# A nanobody against a HypC/HybG/HupF family hydrogenase formation chaperone

The target is a bacterial hydrogenase formation chaperone of the HypC/HybG/HupF family, and the binder is a nanobody. Residues are numbered sequentially along each chain.

Target sequence: MCLAIPGKVLETHLDHEMRMAKVEFGGIIKRICLEYVPEAKIGDYVLVHVGFALAIVDEEEAKRIYEMLESMGGLEELNDPPESERPPTQTLWRRVEPSEAVSLP

Starting nanobody sequence: QVQLVESGGGLVQPGGSLRLSCAASGFTFSKSIMNWYRQVPGQGLEWVTSIYPKGFIQYADSVKGRFTVSRDNPKSTVSLQMNSLKPEDTGVYYCMAIDLSGRVGFHWGQGTQVTVSS

Computed backbone of the complex, before any changes:
Amino acid sequence: MCLAIPGKVLETHLDHEMRMAKVEFGGIIKRICLEYVPEAKIGDYVLVHVGFALAIVDEEEAKRIYEMLESMGGLEELNDPPESERPPTQTLWRRVEPSEAVSLP
Amino acid sequence: QVQLVESGGGLVQPGGSLRLSCAASGFTFSKSIMNWYRQVPGQGLEWVTSIYPKGFIQYADSVKGRFTVSRDNPKSTVSLQMNSLKPEDTGVYYCMAIDLSGRVGFHWGQGTQVTVSS
Repeated sequence: MCLAIPGKVLETHLDHEMRMAKVEFGGIIKRICLEYVPEAKIGDYVLVHVGFALAIVDEEEAKRIYEMLESMGGLEELNDPPESERPPTQTLWRRVEPSEAVSLP
Repeated sequence: QVQLVESGGGLVQPGGSLRLSCAASGFTFSKSIMNWYRQVPGQGLEWVTSIYPKGFIQYADSVKGRFTVSRDNPKSTVSLQMNSLKPEDTGVYYCMAIDLSGRVGFHWGQGTQVTVSS
């Protein structure tokens, strides 16, 4: 929840003048505001933070962000147990297994 | 080179106040989401607050009503005003930027210690 996680746009629509999307994160669908990325369309990957899409990313970038979140322990909040008080870049690499928060089969 | 430098930490009594500052350089601050995280002793990293380029703000429930985040785009700084501090707020506070100006980047500062104790 706390870090930005990539997801795939399944559909878009206007709701009371706001661009909204249904975005899929590893089989879970959430309703996301697209106001910050008005050009997002079905099939795009968007980086989502606390209910808002922040940027459109391609598949390569989505994968890169996933690896970065993994290395910082950013995936803990999805499924992993809480861990440690270390600076993010060094320690988190050793303790976090990736989850499927950002990919769709 | 990207830098985020936190300052303003220290020792404060319960009920007291502190103002943290984070000076940013080496990336497009005005297009970045700025965040505060904290490392509480014996617990993992905890998200505290986010402030968006357009000024949208989100707070963790544990700090809502007590903490206020602000940003100054011309000075490339983000600040965290912490009021009504409690011992549970003790920890190392980190500034983090989600840089959206090109390929997405995550940038972290080195942290500043906040200790709330009598």

The interfaces described here are models, and every effect on binding is computed from those models, not measured at the bench.

## CDR2 and CDR3 against the strands and helices

The first variant carries four swaps: tyrosine 52 to serine, isoleucine 98 to threonine, valine 104 to phenylalanine and phenylalanine 106 to tyrosine. In the parent sequence, meaning the best design so far, the binder's Tyr52 rests on the target's Leu54, and Ile98 lies against His49 and Leu54. Val104 sits on Leu47 and Ile65, with backbone hydrogen bonds to Glu61 and Arg64, while Phe106 covers Ala4, Ile65 and Met68. From what the model says, the four swaps together likely diminish binding by a wide margin, and the parent stays. No reliable placement emerges for the new side chains. Serine and threonine offer less greasy surface than the residues they replace, which may be part of the cause.

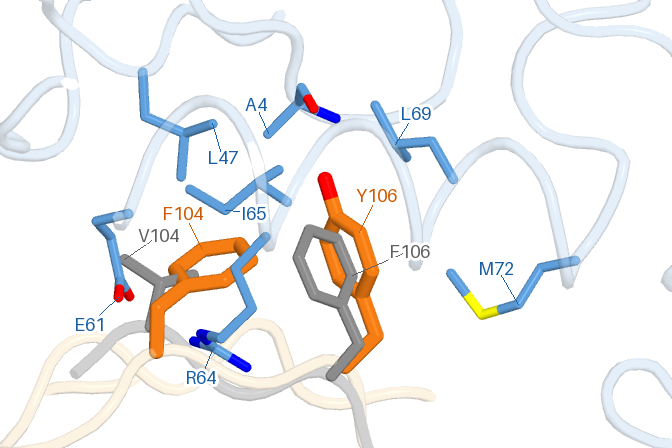
Close-up of valine 104 to phenylalanine and phenylalanine 106 to tyrosine on the parent's pose, with the old side chains gray, the new ones orange and target residues including Leu47, Ile65 and Met72 blue. Dashes in these pictures mark polar contacts in a single prediction; only those that persist from model to model count as bonds in the text.

The next variant combines serine 50 to threonine, tyrosine 52 to glutamate, phenylalanine 56 to leucine and arginine 103 to tyrosine. Ser50 only grazes the target's His49, and Tyr52 rests on Leu54. Phe56 meets the target's Phe52, and Arg103 forms a salt bridge with Glu61 while lying close to the like-charged Arg64. Against the target, this combination makes for a worse binder by prediction, so the parent is kept. The new contacts cannot be read with confidence. One plausible factor is Glu52, which brings a negative charge to a spot where the old ring met a greasy leucine.

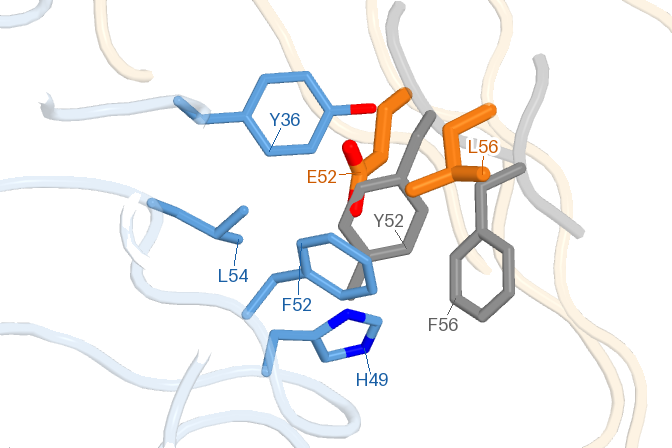
Close-up of tyrosine 52 to glutamate and phenylalanine 56 to leucine, with the target's Tyr36, His49, Phe52 and Leu54.

Here the swaps are lysine 54 to glycine, phenylalanine 56 to valine, leucine 100 to arginine and phenylalanine 106 to glutamine. Lys54 lies along the target's Tyr36, Phe56 meets Phe52, Leu100 covers Ala55, and Phe106 sits among Ala4, Ile65 and Met68. The set may render the binder less potent at binding the target than the parent sequence, which remains in place. The modelled side chains have no dependable position. Arg100 and Gln106 both put polar groups where greasy ones sat, a likely though unproven reason.

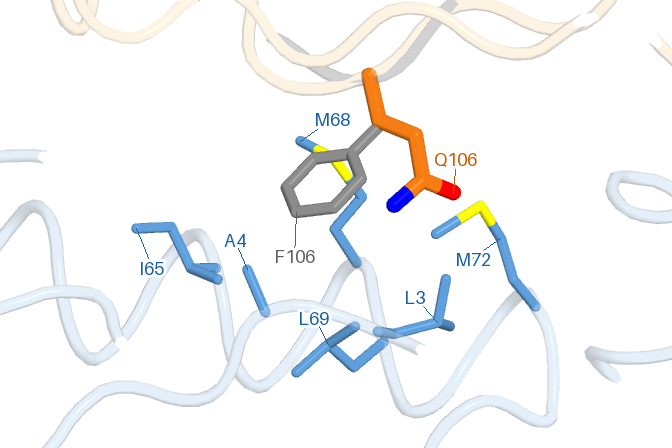
Close-up of phenylalanine 106 to glutamine on the parent's pose, near the target's Ala4, Ile65, Met68 and Met72.

Another variant joins serine 50 to arginine, glutamine 58 to methionine, isoleucine 98 to valine and arginine 103 to glutamate. Beyond the light touch of Ser50 on His49, the parent has Gln58 hydrogen-bonded to the backbone of the target's Val50, Ile98 against His49 and Leu54, and Arg103 paired with Glu61. Annotation for the binder: the four swaps make it bind the target far worse, as predicted, and none is adopted. Where the new groups settle is unclear. Glu103 would face Glu61 with a matching negative charge, so repulsion may contribute.

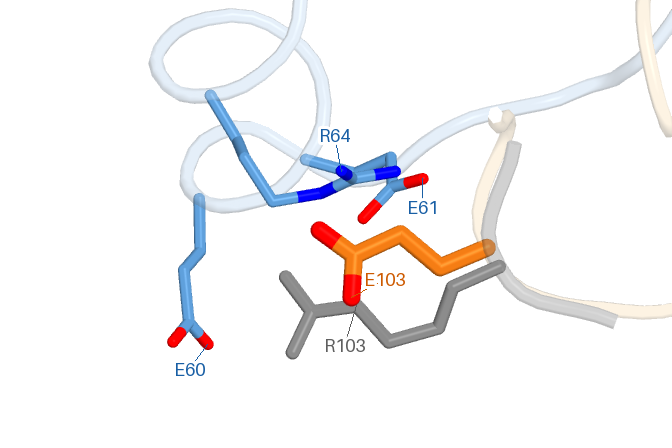
Close-up of arginine 103 to glutamate on the parent's pose, beside the target's Glu60, Glu61 and Arg64.

This variant brings serine 50 to arginine, tyrosine 52 to tryptophan, valine 104 to isoleucine and phenylalanine 106 to leucine. The residues replaced are the ones that graze His49 (Ser50), rest on Leu54 (Tyr52), line Leu47 and Ile65 (Val104) and cover Ala4, Ile65 and Met68 (Phe106). From what the model says, the combination likely diminishes binding, and the parent sequence stands. The interface is too uncertain to list new contacts. A bulky, charged Arg50 in place of a small serine is one possible burden, but the swaps cannot be separated.

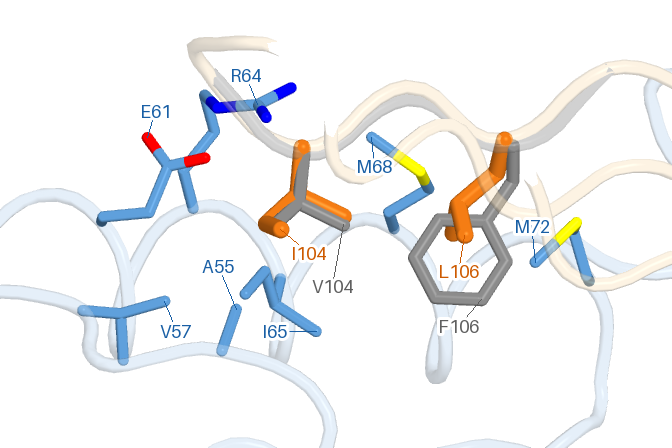
Close-up of valine 104 to isoleucine and phenylalanine 106 to leucine on the parent's pose, with target residues including Ala55, Ile65, Met68 and Met72.

Three swaps come next: lysine 54 to valine, phenylalanine 56 to valine and valine 104 to glutamate. Lys54 touches the target's Tyr36, Phe56 its Phe52, and Val104 its Leu47 and Ile65. Against the target, the trio makes for a much worse binder by prediction, and the parent is retained. No trustworthy contacts replace the old ones. Glu104 would set a negative charge among greasy residues and near Glu61, which plausibly counts against it.

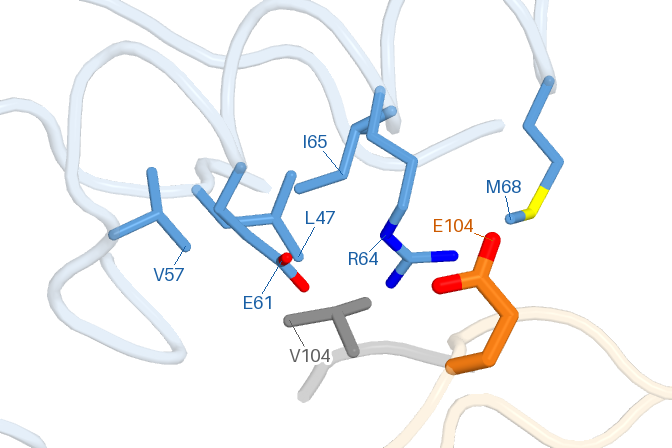
Close-up of valine 104 to glutamate on the parent's pose, with the target's Leu47, Glu61, Ile65 and Met68.

## CDR1 and the CDR2 loop beside Leu54

The following variant changes isoleucine 33 to valine, tyrosine 52 to phenylalanine and lysine 54 to glycine. Ile33 and Tyr52 both rest on the target's Leu54, and Lys54 lies against Tyr36. The three swaps may render the binder more potent at binding the target than the parent sequence, and all three are carried forward. The modelled pose shifts. Val33 keeps Leu54, Phe52 now reaches Tyr36, Val50, Phe52 and Leu54 of the target, and Gly54 just brushes Tyr36. The binder's Trp108 also gains Leu3. Losing the tyrosine's hydroxyl probably suits this greasy patch, though the swaps are not isolated.

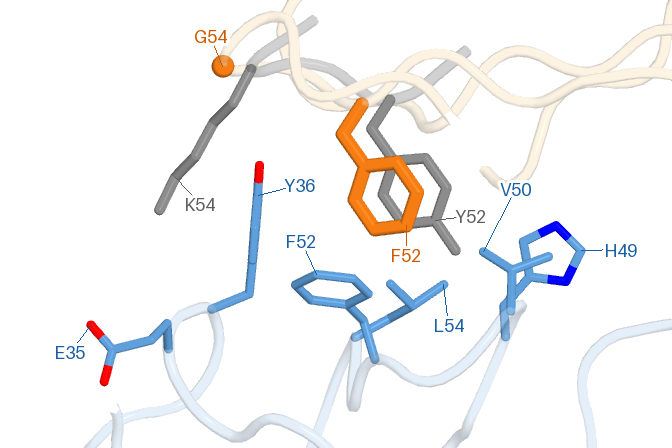
Close-up of tyrosine 52 to phenylalanine and lysine 54 to glycine, with the target's Tyr36, Val50, Phe52 and Leu54.

On this new parent, the swaps are serine 50 to arginine, arginine 103 to tyrosine and phenylalanine 106 to leucine. Ser50 now hydrogen-bonds to the target's His49, Arg103 keeps its salt bridge with Glu61, and Phe106 covers Ala4, Ile65, Leu69 and Met72. Annotation for the binder: the trio makes it bind the target far worse, according to the prediction, and the parent is unchanged. The model gives no firm view of the replacements. Leu106 lacks the aromatic ring that spans this helical surface, which may matter.

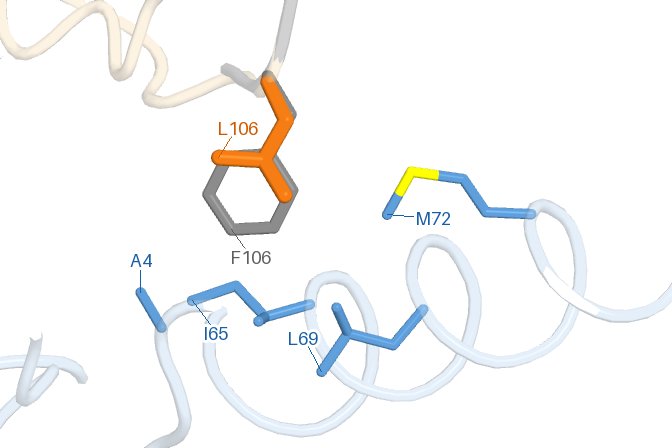
Close-up of phenylalanine 106 to leucine on the parent's pose, with the target's Ala4, Ile65, Leu69 and Met72.

The next set is valine 33 to aspartate, glycine 54 to lysine, leucine 100 to alanine and valine 104 to proline. Val33 and Leu100 both lie on the target's Leu54, Gly54 brushes Tyr36, and Val104 combines greasy contact with backbone hydrogen bonds to Glu61 and Arg64. From what the model says, these swaps likely diminish binding severely, and none is kept. Their contacts remain unresolved. Proline is poorly suited to backbone hydrogen bonding, so Pro104 may forfeit part of that link.

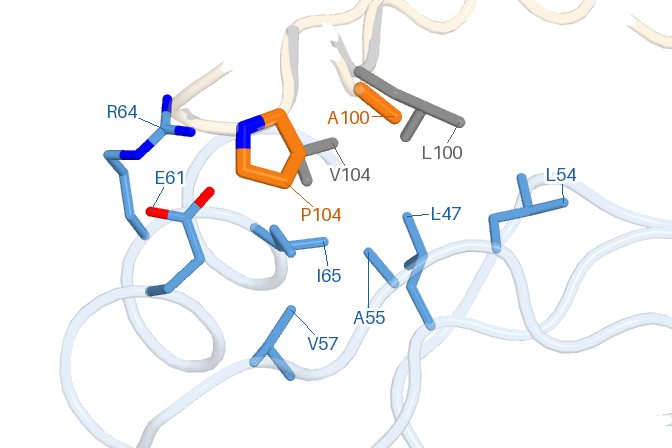
Close-up of valine 104 to proline and leucine 100 to alanine on the parent's pose, with target residues including Leu47, Leu54, Glu61 and Ile65.

Phenylalanine 52 to leucine, arginine 103 to asparagine and valine 104 to arginine form the following variant. Phe52 touches the target's Tyr36, Val50, Phe52 and Leu54, Arg103 pairs with Glu61, and Val104 sits on Leu47 and Ile65. Against the target, the combination makes for a far worse binder by prediction, leaving the parent in place. The new side chains cannot be located reliably. Arg104 would carry a positive charge into a greasy site near Arg64, a likely handicap.

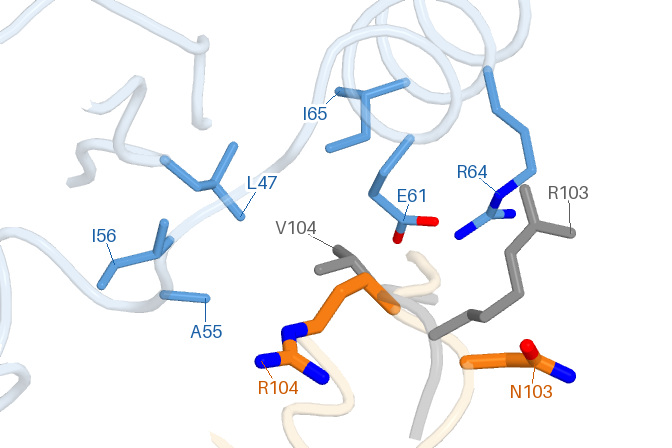
Close-up of valine 104 to arginine and arginine 103 to asparagine on the parent's pose, with the target's Leu47, Glu61, Arg64 and Ile65.

## The CDR2 patch around Tyr36 and Phe52

This variant makes phenylalanine 52 to isoleucine, phenylalanine 56 to methionine and glutamine 58 to phenylalanine. The parent's Phe52 spans Tyr36, Val50, Phe52 and Leu54 of the target, Phe56 meets Phe52, and Gln58 touches Val50. The swaps may render the binder about as potent at binding the target as the parent sequence, which is therefore kept. In a shifted pose, Ile52 retains only Tyr36 and Leu54, Met56 keeps Phe52, and Phe58 adds Phe52 and Pro88 to Val50. Ile98 loses Leu54, while Tyr37 gains Cys2. Greasy contact lost at one point and regained at another may roughly cancel.

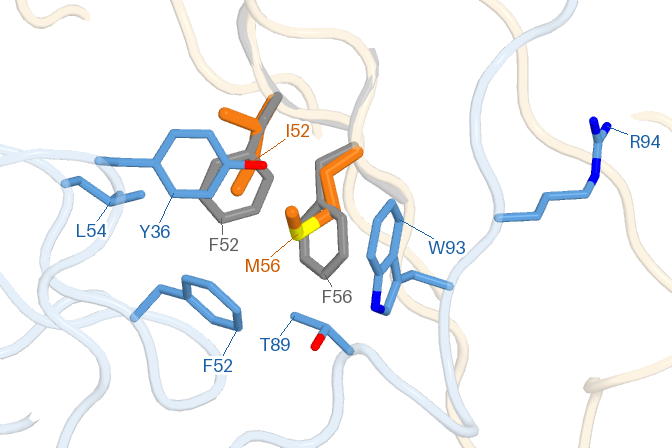
Close-up of phenylalanine 52 to isoleucine and phenylalanine 56 to methionine, with the old binder on the new pose and the target's Tyr36, Phe52, Leu54 and Trp93.

The swaps now are serine 50 to aspartate, glycine 54 to serine, phenylalanine 56 to tyrosine and valine 104 to aspartate. They replace the His49 hydrogen bond of Ser50, the faint Tyr36 contact of Gly54, the Phe52 contact of Phe56 and Val104's place against Leu47 and Ile65. Annotation for the binder: together they make it bind the target far worse, in the model's estimate, and the parent persists. No settled contacts can be described. Asp104 would bring negative charge to a greasy site close to Glu61, which may explain some of the loss.

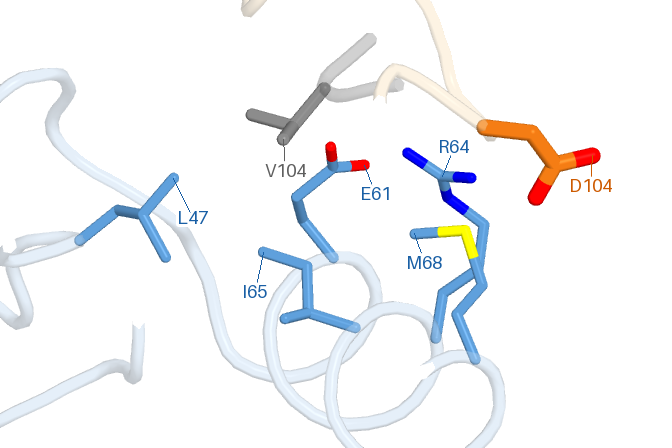
Close-up of valine 104 to aspartate on the parent's pose, with the target's Leu47, Glu61, Arg64, Ile65 and Met68.

Next come phenylalanine 52 to leucine, glycine 54 to isoleucine and glutamine 58 to aspartate. The old residues are Phe52 on its greasy patch, Gly54 at the edge of Tyr36 and Gln58 against Val50. From what the model says, the trio likely diminishes binding, and it is not adopted. The pose moves: Leu52 holds only Leu54, Ile54 reaches Tyr36 and Trp93, and Asp58 forms a salt bridge with the target's Arg86. Ile98 and Leu100 lose Leu54, and Trp108 loses Leu3. The new charge pair probably does not repay the greasy contact given up.

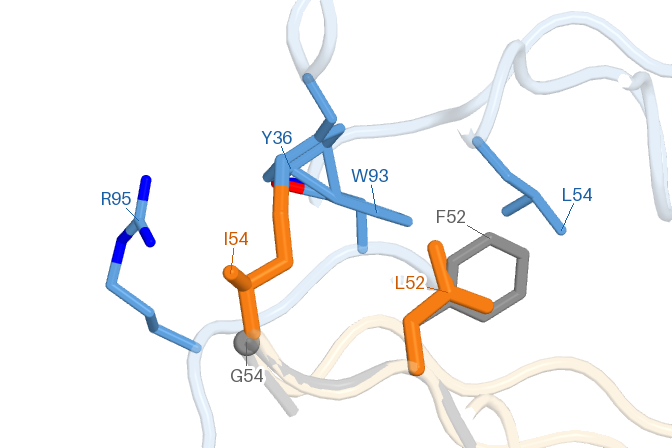
Close-up of phenylalanine 52 to leucine and glycine 54 to isoleucine, with the old binder on the new pose and the target's Tyr36, Leu54, Trp93 and Arg95.

Valine 33 to tyrosine, phenylalanine 52 to threonine and proline 53 to leucine are then combined. Val33 rests on the target's Leu54, Phe52 spans the patch from Tyr36 to Leu54, and Pro53 skims Tyr36. Against the target, the set makes for a worse binder by prediction, so the parent holds. Tyr33 keeps Leu54, Thr52 keeps only Tyr36, and Leu53 has no steady contact. As the pose shifts, Asn35 and Ser50 lose their hydrogen bonds to His49, though Tyr37 gains one. Threonine's smaller, more polar side chain likely covers the patch less well.

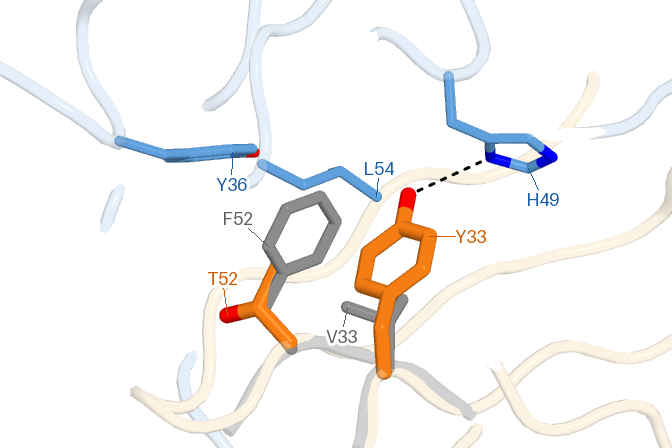
Close-up of phenylalanine 52 to threonine and valine 33 to tyrosine, with the old binder on the new pose and the target's Tyr36, His49 and Leu54.

## The CDR3 tip at Glu61 and Arg64, with CDR2

The swaps here are asparagine 35 to glutamate, glutamine 58 to valine and arginine 103 to lysine. Asn35 hydrogen-bonds to the target's His49, Gln58 touches Val50, and Arg103 forms its salt bridge with Glu61. The trio may render the binder far less potent at binding the target than the parent sequence, which stays. Yet Glu35 still hydrogen-bonds to His49, Val58 still meets Val50, and Lys103 still lies against Glu61, though without a modelled salt bridge. These contacts do not readily explain so large a predicted loss.

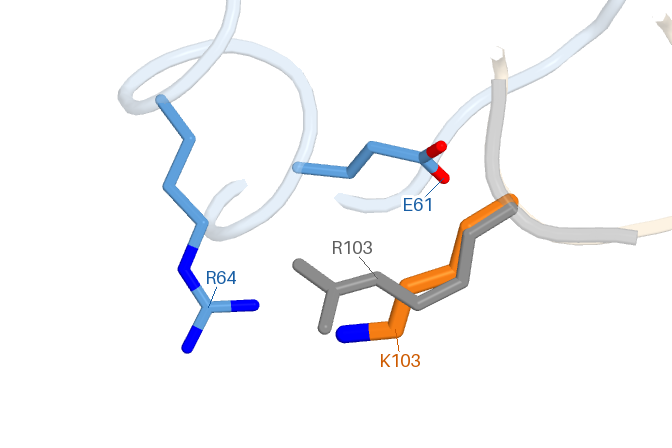
Close-up of arginine 103 to lysine, with the old binder on the new pose and the target's Glu61 and Arg64.

Glycine 54 to aspartate, glutamine 58 to leucine and arginine 103 to serine make up another variant. Gly54 barely meets the target's Tyr36, Gln58 touches Val50, and Arg103 pairs with Glu61 beside Arg64. Annotation for the binder: the three swaps make it bind the target better, as predicted, and all are carried forward. Asp54 now hydrogen-bonds to Tyr36, Leu58 covers both Val50 and Phe52, and Ser103 makes only slight contact with Glu61 and Arg64. Tyr37 gains Cys2 in the shifted pose. The gains in CDR2 plausibly outweigh the lost salt bridge, but no single swap can claim the result.

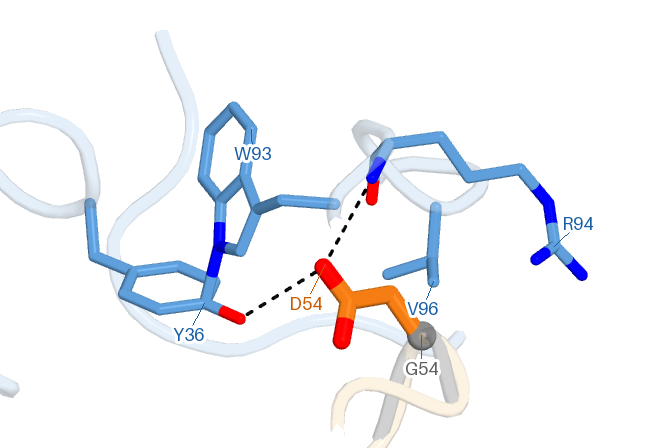
Close-up of glycine 54 to aspartate, with the old binder on the new pose and the target's Tyr36, Trp93, Arg94 and Val96.

On the updated parent, the swaps are serine 50 to asparagine, phenylalanine 52 to isoleucine and isoleucine 98 to leucine. Ser50 hydrogen-bonds to the target's His49, Phe52 spans its greasy patch, and Ile98 lies on His49 and Leu54. From what the model says, the combination likely diminishes binding greatly, and it is set aside. Asn50 merely grazes His49 and Val50, Ile52 touches Tyr36 and Trp93, and Leu98 moves to Ala4 and Leu47. Val33 loses Leu54, while Phe106 gains Met72. Reduced contact around His49 and Leu54 is a reasonable suspect.

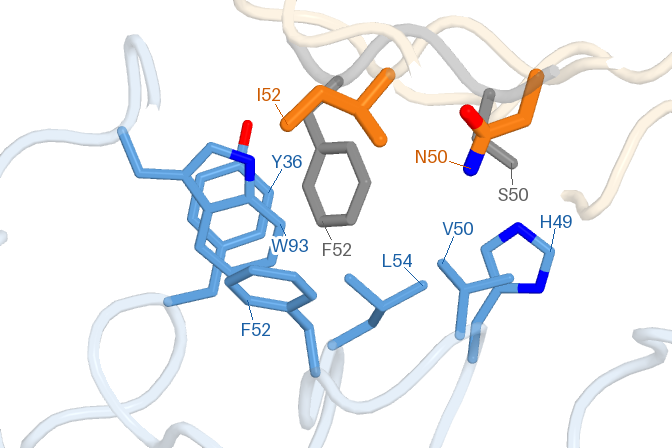
Close-up of phenylalanine 52 to isoleucine and serine 50 to asparagine, with the target's Tyr36, His49, Leu54 and Trp93.

A further variant joins proline 53 to isoleucine, serine 103 to arginine, valine 104 to isoleucine and glycine 105 to leucine. Pro53 and Gly105 have no steady target contact, Ser103 lightly meets Glu61 and Arg64, and Val104 sits on Leu47, Glu61 and Ile65 with a backbone hydrogen bond to Glu61. Against the target, the four swaps make for a better binder by prediction, and all are carried forward. Ile104 keeps its neighbors and has backbone hydrogen bonds to both Glu61 and Arg64. Arg103 lies near the like-charged Arg64, Leu105 only skims that residue, and Ile53 remains without steady contact. Isoleucine's extra greasy bulk may help at 104, but the swaps are not separated.

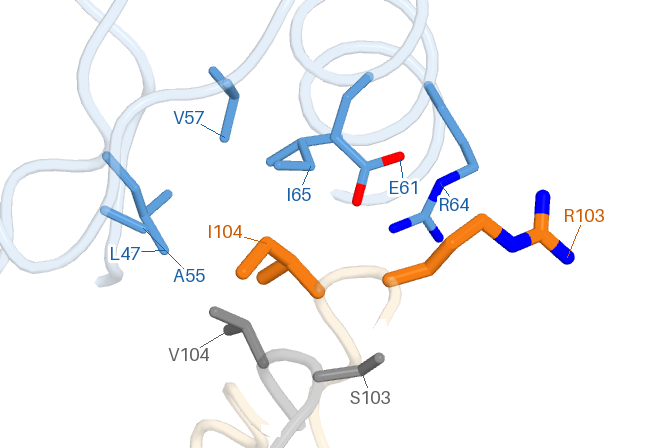
Close-up of valine 104 to isoleucine and serine 103 to arginine, with target residues including Leu47, Glu61, Arg64 and Ile65.

This last variant is the overall best, and its computed binding is far better than that of the starting nanobody.

Final nanobody sequence: QVQLVESGGGLVQPGGSLRLSCAASGFTFSKSVMNWYRQVPGQGLEWVTSIFIDGFILYADSVKGRFTVSRDNPKSTVSLQMNSLKPEDTGVYYCMAIDLSGRILFHWGQGTQVTVSS

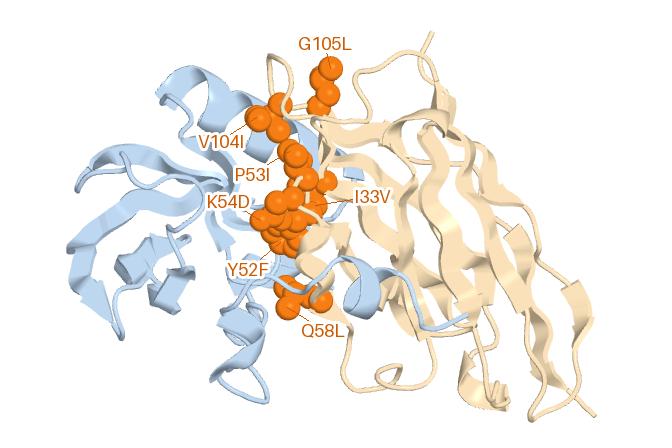
The whole final complex, with the target pale blue, the binder pale orange and the side chains that differ from the start shown as orange spheres.

## What this target wants from a binder

The predictions favor a greasy core flanked by a few polar contacts. In CDR2, Phe52 serves the patch formed by the target's Tyr36, Val50, Phe52 and Leu54. Isoleucine there gives one level result and one much poorer one, and serine, threonine, glutamate, leucine and tryptophan appear only in weaker combinations. Phe56 and Leu58 extend this surface, and Asp54 adds a hydrogen bond to Tyr36.

In CDR3, position 104 calls for a compact greasy side chain and an intact backbone link to Glu61 and Arg64. Valine and isoleucine both occur in favored designs, although isoleucine also occurs in a weaker combination. Charged residues, proline and phenylalanine at 104 are best avoided. Phe106 suits the greasy helical surface, where tyrosine, glutamine and leucine all come with predicted losses. Ile98 and Leu100 are also worth keeping beside Leu54.

Near His49, the predictions favor keeping Ser50 and Asn35, while Val33 supports Leu54. Position 103 is less clear: serine and arginine both occur in improved designs, so the salt bridge to Glu61 seems dispensable, but glutamate, lysine, asparagine and tyrosine appear only in poorer ones. Because nearly every lesson comes from combined swaps, each is a guide for single-swap tests, not a settled rule.